A helical protein surface that mixes greasy side chains with charged ones poses two chemical problems at once. A binder must cover the nonpolar groups with side chains that fit, and it must compensate any polar group that it cuts off from water. The site considered here, on a tetratricopeptide repeat-containing protein from Jiella avicenniae, is of this kind, and the binder is a 63-residue miniprotein with two helices.

Target sequence: MKVREALVAQDPGHSEWRRDLIVSHWHLATVSPAEARGHYSAALTIAEELSTSGRLAPADGGMIEELRRRLAGLDDCEDAGA

Starting binder sequence: SNMTISEVAALLKKVADEYADSIEAFDNAEPGSEEAKKLKKEVLRTRKVYLAVAKLLGDMINA

Predicted structure:
């Protein structure tokens, strides 16, 4: 039996702690336009890790798609505002 | 004078970094050890501070 599988089953609170960090980056991105790309990228990395390990809640299932949309929107906005 | 959004954002970054560091320290500790128990308490303490500041910034953004 692999210890990793047992830890995932016993450790739902740790995904909540990592989700908090996603939310942190999300907030910082909204108030710091010059740094928004970096913050959204960091949030996406965390969210993808949670999803890959099966630790992203179904209610948060749209989070990754939304982060990707916001990152793509920053590229479009920068081009349009140039 | 009251804190600005920029000042609260800087505080949020600081407390979020402390929270993330405490999580990493807990993850590196031996599961079930006394050190892990102490580090988990530290994670919970930093989380409370983080949640308070995150709520403040969120309220300021949505005001």
């Amino acid at each position: 039996m692999k210890v990793r599988e047992a830890l995932v089953a016993q450790d739902p609170g740790h995904s909540e702690w990592r989700r908090d960090l996603i939310v942190s980056h999300w907030h910082l991105a909204t108030v710091s336009p010059a740094e928004a790309r970096g913050h959204y990228s960091a949030a996406l990395t965390i969210a993808e890790e949670l999803s890959t390990s099966g630790r992203l809640a179904p209610a948060d299932g749209g989070m990754i798609e939304e982060l990707r949309r916001r990152l793509a929107g920053l590229d479009d906005c920068e081009d349009a505002g140039a | 004078s009251n804190m600005t959004i920029s000042e609260v954002a800087a505080l949020l970054k600081k407390v979020a970094d402390e929270y993330a560091d405490s999580i990493e320290a807990f993850d590196n500790a031996e599961p079930g050890s006394e050190e892990a128990k102490k580090l988990k308490k530290e994670v919970l303490r930093t989380r409370k501070v983080y949640l308070a500041v995150a709520k403040l910034l969120g309220d300021m953004i949505n005001a």

The target presents the nonpolar W17, L21, L28 and V31 among the acidic E16 and D20, the basic R18 and the polar S24. The binder lays both helices against this surface. Every structure and outcome below is computed, with binding judged by a score for the modelled interface rather than by experiment. Each variant is compared with the parent sequence, meaning the best design up to that point, and mutations always refer to the binder.

## Variant 1: R47Y

R47Y gives a much poorer predicted binder. In the parent sequence, R47 of the second helix lies against the target's E16 and forms salt bridges with E16 and D20. Tyrosine has no positive charge to offer these carboxylates, and its rigid ring cannot follow the path of an arginine, so both charge and shape may be at fault. The variant cannot be placed reliably on the target, and R47 stays.

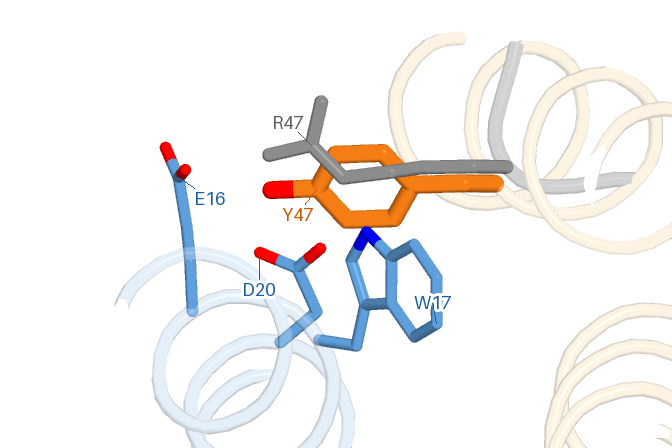
R47Y is laid onto the parent's pose near the target's E16, W17 and D20, with the old side chain gray, the new one orange and target residues blue. Dashes in these pictures mark polar contacts in a single prediction; only those that persist from model to model count as bonds in the text.

## Variant 2: R47K and Y50F

Together, R47K and Y50F are predicted to be harmful, and the model no longer settles on a binding mode. Lysine keeps the charge but lacks the broad hydrogen-bonding group that arginine presents to the target's E16 and D20. Phenylalanine keeps the ring that Y50 rests on the target's D20 and S24, but lacks the hydroxyl that bonds to their backbone. Either loss could be responsible, and neither mutation is kept.

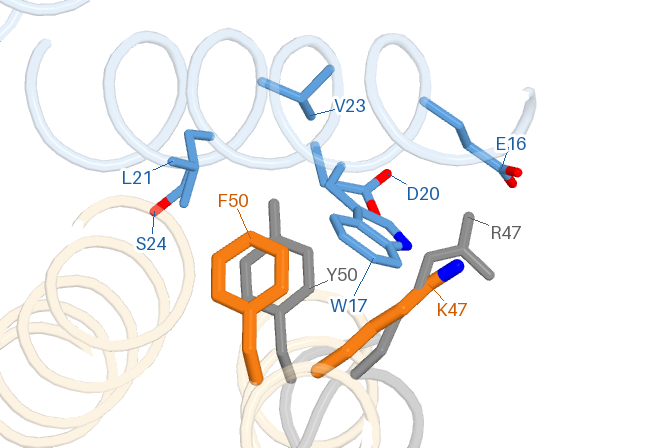
R47K and Y50F are shown with target residues including E16, D20 and S24.

## Variant 3: R47V and L51Y

The combination of R47V and L51Y is far inferior by the score and is discarded. Valine is too short and nonpolar to replace the salt bridges of R47, while tyrosine adds bulk where L51 only grazes the target's D20. With no dependable pose, the two effects cannot be separated, although the loss of arginine is common to every variant so far.

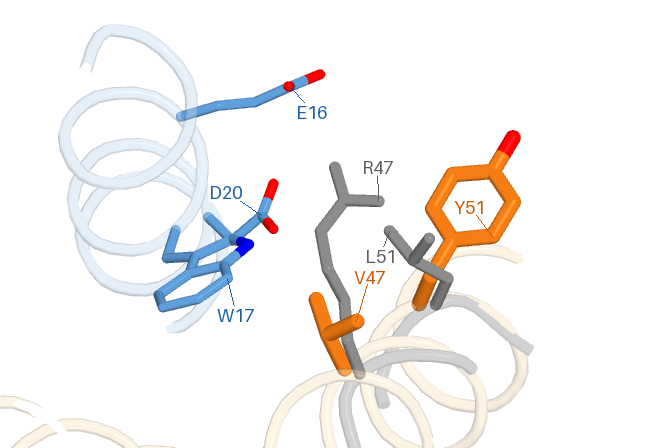
R47V and L51Y are laid onto the parent's pose beside the target's E16, W17 and D20.

## Variant 4: S22A

S22A leaves the score essentially unchanged. Alanine generally favors a helix more than serine does, but neither residue makes lasting contact with the target from this position in the first helix. The parent sequence keeps its serine.

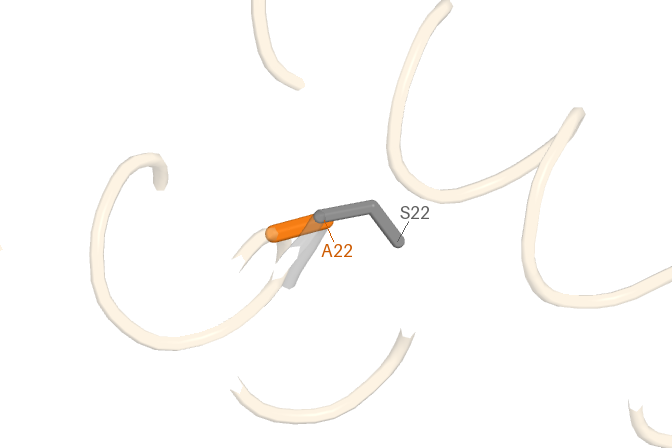
S22A is shown, with no target residue near enough to draw.

## Variant 5: V43W

V43W is expected to reduce affinity. V43, in the second helix, packs against the target's W17, as do the binder's Y19, I23, F26 and K40. A second indole might offer aromatic stacking, but it probably finds too little room in so crowded a place. The modelled complex becomes uncertain, and valine is retained.

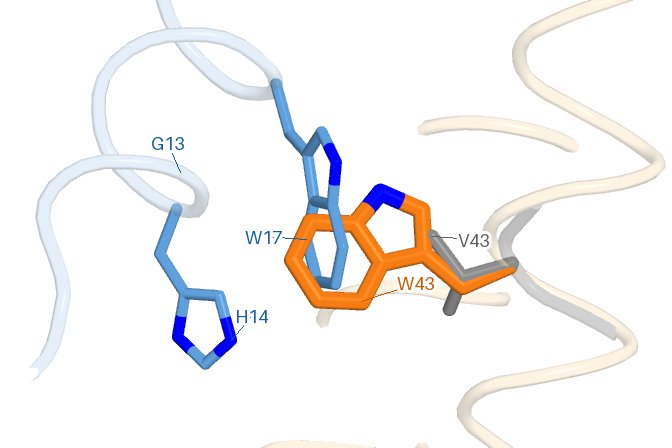
V43W is laid onto the parent's pose near the target's G13, H14 and W17.

## Variant 6: I61L

I61L is predicted to be harmless, though it brings no gain and is not adopted. Near the end of the second helix, leucine meets the target's V31 just as isoleucine does. This contact appears to accept either branching pattern in a hydrocarbon side chain of this size.

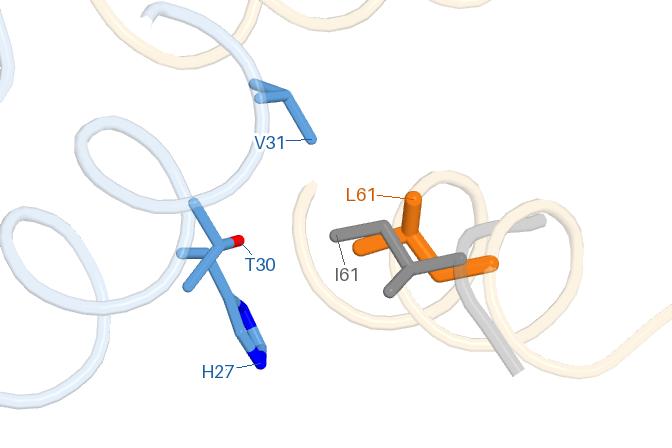
I61L is shown with the target's H27, T30 and V31.

## Variant 7: A16Y

With A16Y, the design is superior by the score and becomes the new parent sequence. A16, in the first helix, scarcely reaches the target's L21 and S24. Tyrosine packs against both, extends to the target's H25 and forms a hydrogen bond with it, so filling vacant space is a plausible source of the gain.

Other contacts shift too. The binder's K13 gains a salt bridge with the target's E35, and I61 reaches the target's H27. Y50 exchanges its hydrogen bond to the backbone of the target's S24 for one to the side chain, while A20 loses contact with the target's L21.

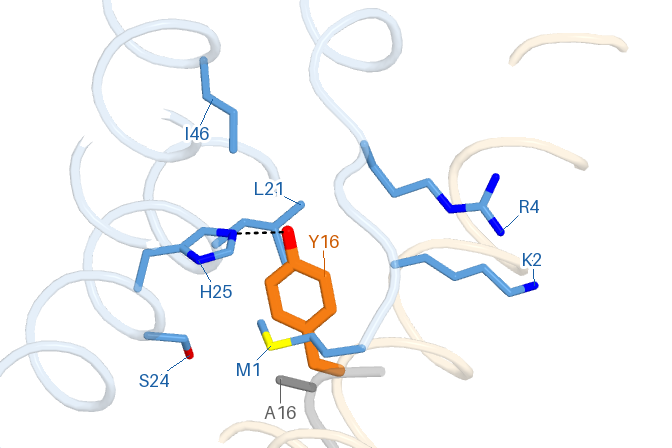
A16Y is shown among target residues including L21, S24 and H25.

## Variant 8: Y16F

Y16F is expected to reduce affinity sharply, and no reliable pose remains. Removing the hydroxyl eliminates the hydrogen bond to the target's H25. Yet the starting design docks with alanine here, so that bond cannot be a general requirement. One possibility is that a long, rigid ring suits this position only when its tip can pair with a polar neighbor. Tyrosine stays.

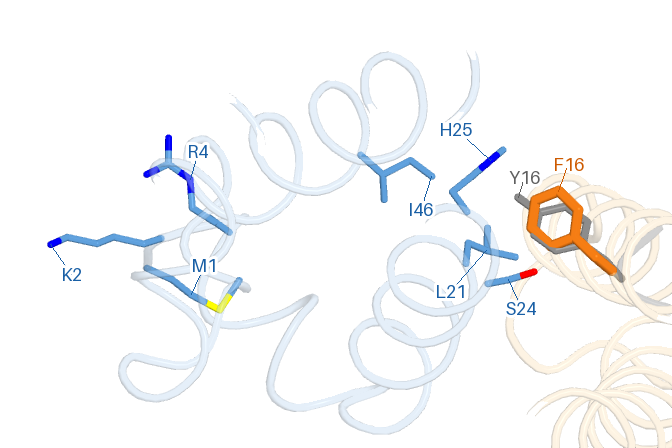
Y16F is shown with nearby target residues, among them L21, S24 and H25.

## Variant 9: A20K

The score is indifferent to A20K. In the current parent sequence, A20 of the first helix has no persistent partner on the target, and the longer lysine merely brushes the target's L21. Its charge can presumably remain in water, at little cost or benefit, and the mutation is set aside.

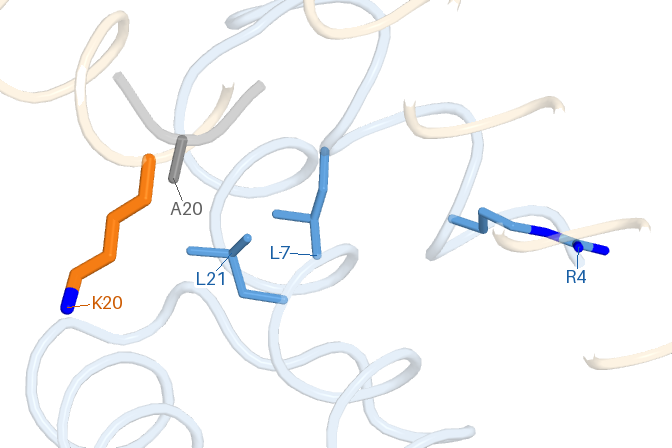
A20K is shown near the target's R4, L7 and L21.

## Variant 10: A9M

A9M is predicted to be very harmful and is dropped. A9, in the first helix, makes only glancing contact with the target's L28 and V31, which might seem to invite a larger nonpolar residue. With methionine, however, the binder has no well-defined placement. The likely explanation is lack of room: a light contact need not mean that there is a cavity to fill.

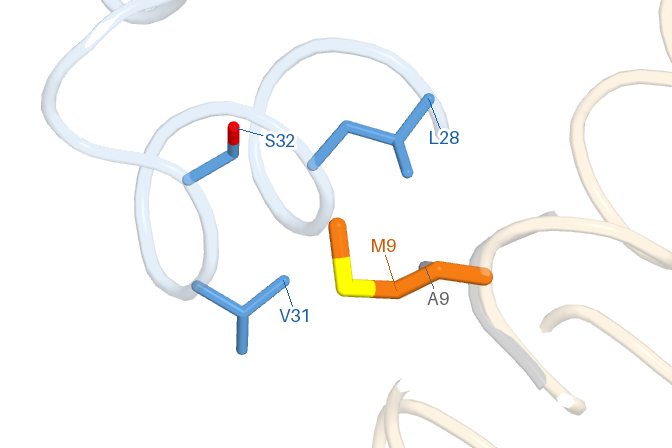
A9M is shown with the target's L28, V31 and S32.

## Variant 11: K40R

K40R is neither a better nor a poorer predicted binder, so lysine remains. Arginine preserves the packing of this second-helix position against the target's W17 and adds a salt bridge with the target's D11. An ion pair at the rim of an interface competes with water and restrains a flexible side chain, which may explain why the new contact earns nothing.

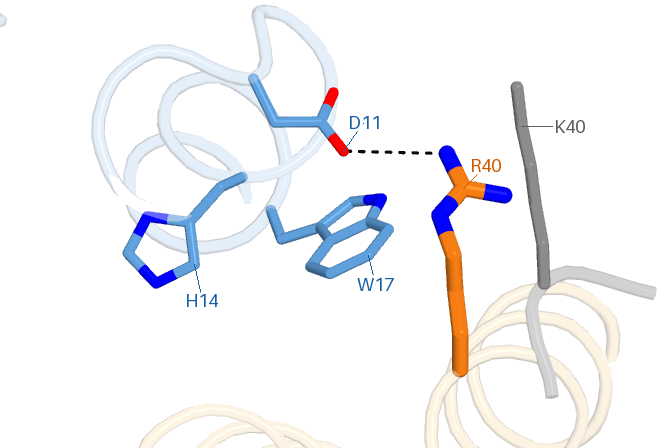
K40R is shown with the target's D11, H14 and W17.

## Variant 12: V49P

V49P is predicted to be very helpful, and it enters the parent sequence. The contacts do not explain this, since neither valine nor proline engages the target in any sustained way. Proline lacks a backbone amide hydrogen and often bends a helix, so it might alter how the second helix presents the nearby R47 and Y50. That is conjecture, and proline within a helix usually costs stability.

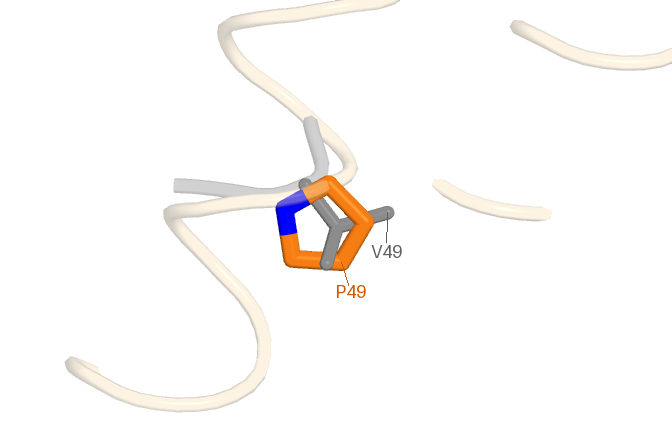
V49P is shown, with no target residue within drawing distance.

## Variant 13: S22A

In the parent sequence that now carries Y16 and P49, S22A again makes no appreciable difference to the score. Position 22 still has no regular contact with the target, and serine is kept.

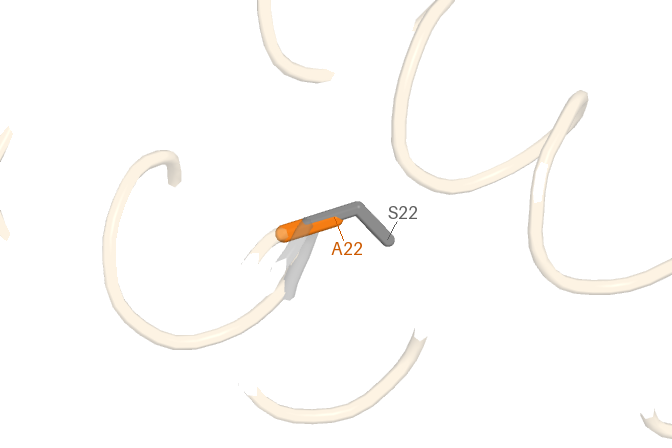
S22A is shown without target residues, as none lies close enough.

## Variant 14: Y16L and A36G

Y16L and A36G together are expected to enhance affinity, and both are carried forward. Leucine packs against the target's L21, S24 and H25 as tyrosine does, but without the hydrogen bond. The binder's A20 and I23 also pick up contact with the target's L21. Position 36, in the second helix, stays clear of the target as either alanine or glycine.

Leucine is the more obvious candidate for the gain, but no variant tests it alone. The result does show that the hydrogen bond to H25 is dispensable in this background. A compact side chain may fill the space without needing the polar tip that a longer ring seems to require.

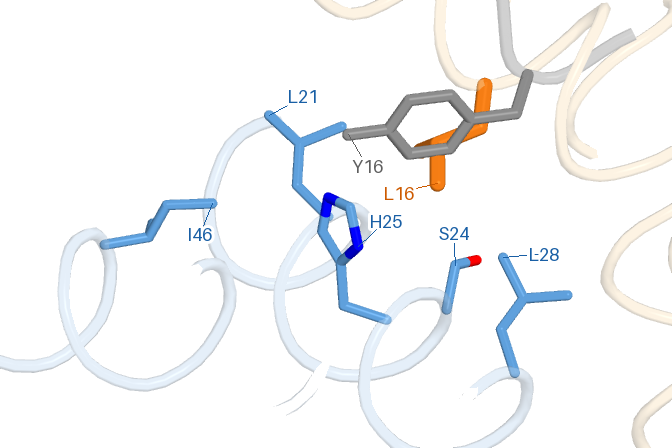
Y16L is shown with target residues including L21, S24, H25 and L28.

## Variant 15: I23G and P31V

Pairing I23G with P31V makes a far poorer predicted binder, and both are rejected. I23, in the first helix, covers the target's W17 and L21, whereas glycine hardly touches W17. The binder's F26, K40 and V43 lose their hold on that tryptophan as well, although L57 gains contact with the target's H27.

In the binder's loop, valine replaces a proline with no lasting target contact and only skims the target's Q10. The pattern suggests that removing I23 undoes the cluster around W17, but a change in the loop could contribute.

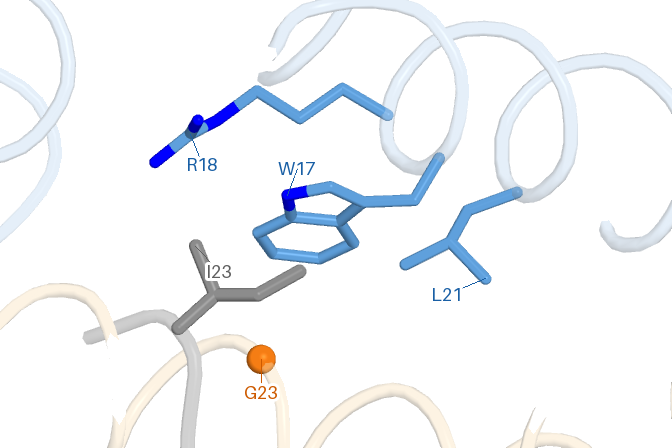
I23G is shown with the target's W17, R18 and L21.

## Variant 16: L12I and L44M

The variant with L12I and L44M is inferior by the score and is not kept. L12, in the first helix, spans the target's S24 and L28, while isoleucine, which branches closer to the backbone, holds only L28. In the second helix, position 44 remains at the fringe of the target's W17 with either side chain. The binder's L57 gains contact with the target's H27. Reduced coverage at position 12 is the likelier cause, though it is not isolated.

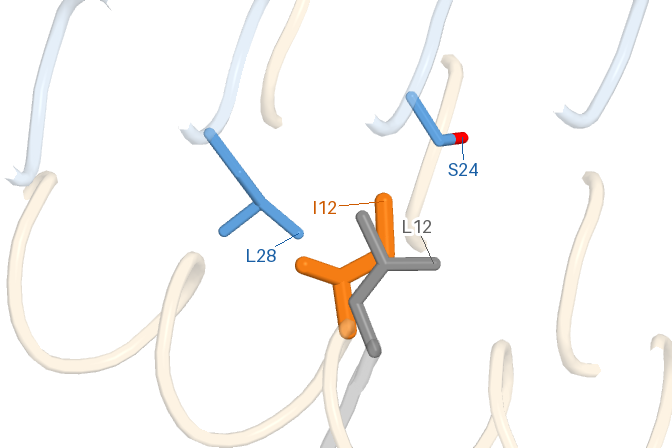
L12I is shown with the target's S24 and L28.

## Variant 17: I5M

I5M is predicted to be harmless but no improvement, so isoleucine stays. Both side chains pack against the target's V31 from the beginning of the first helix. As at position 61, the contact with this valine seems tolerant of different nonpolar shapes.

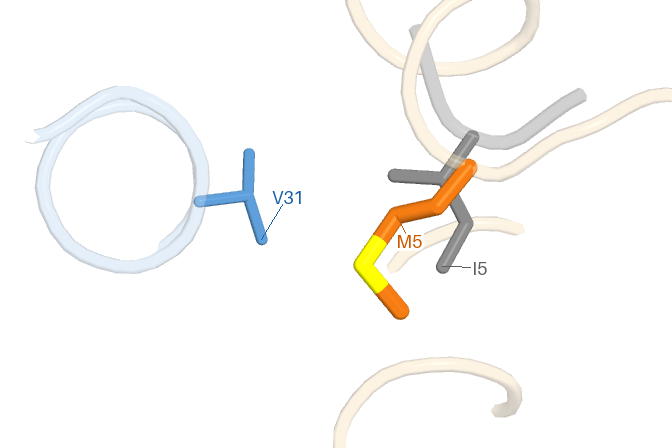
I5M is shown beside the target's V31.

## Variant 18: S22A

Applied to the parent sequence containing L16 and G36, S22A once more scores about level and is not adopted. Neither side chain engages the target, in keeping with a position outside the interface.

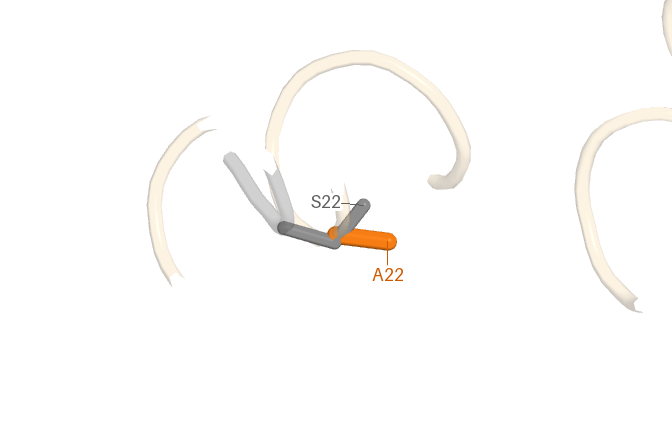
S22A is shown, with the target too distant to be drawn.

## Variant 19: E42D

E42D has no evident effect on predicted affinity. It shortens an acidic side chain in the second helix while preserving its charge, and neither form has a stable contact with the target. The parent sequence is unchanged.

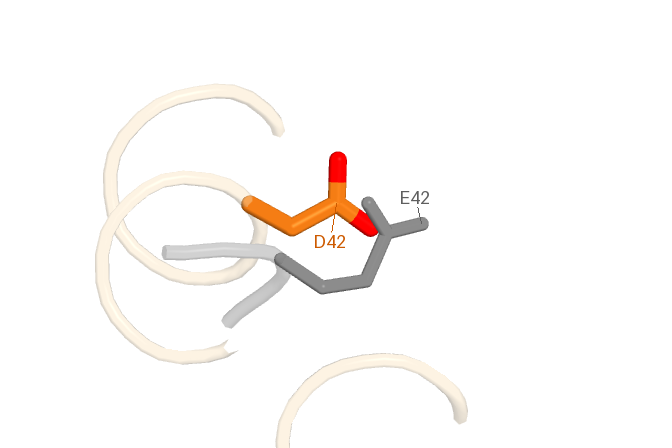
E42D is shown, with no target residue close enough to include.

## What this target wants from a binder

The best design is variant 14, which differs from the start by A16L, A36G and V49P. It is a much better predicted binder, and its interface is modelled with confidence.

Final binder sequence: SNMTISEVAALLKKVLDEYADSIEAFDNAEPGSEEGKKLKKEVLRTRKPYLAVAKLLGDMINA

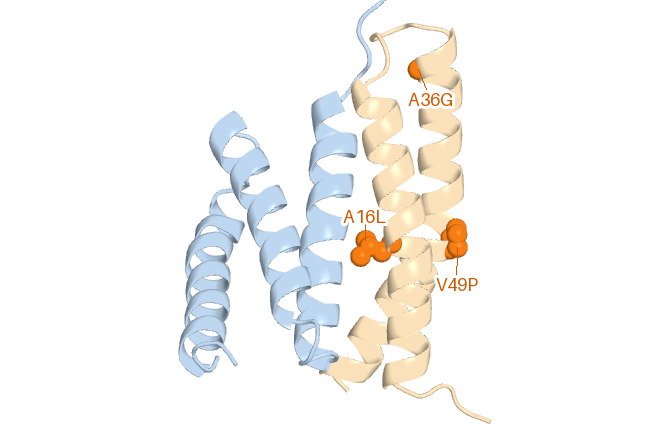
The final complex is shown with the target pale blue, the binder pale orange and the side chains that differ from the start as orange spheres.

The predictions favor a close-fitting nonpolar surface along the target's helix. The binder's Y19, I23, F26, K40 and V43 surround the target's W17. L16 covers the target's L21, S24 and H25, and L12 continues the surface over S24 and L28. At position 16, leucine and tyrosine both appear in improved designs, whereas phenylalanine fares badly. The binder's I5 and I61 cover the target's V31 and tolerate the similar nonpolar replacements tried.

Polar partners complete the modelled interface. Arginine is favored at position 47, opposite the target's E16 and D20, although lysine is tested only alongside another mutation. The binder's Y19 and Y50 supply hydrogen bonds around the target's D20 and S24, while D27 pairs with the target's R18 and K13 with the target's E35. Proline at position 49 is strongly favored in this scaffold, for reasons the contacts do not reveal.

The predictions argue against methionine at position 9, tryptophan at 43 and uncharged residues at 47. On the weaker evidence of paired mutations, they also discourage removing the side chain at 23, changing the branching at 12 and taking the hydroxyl from Y50.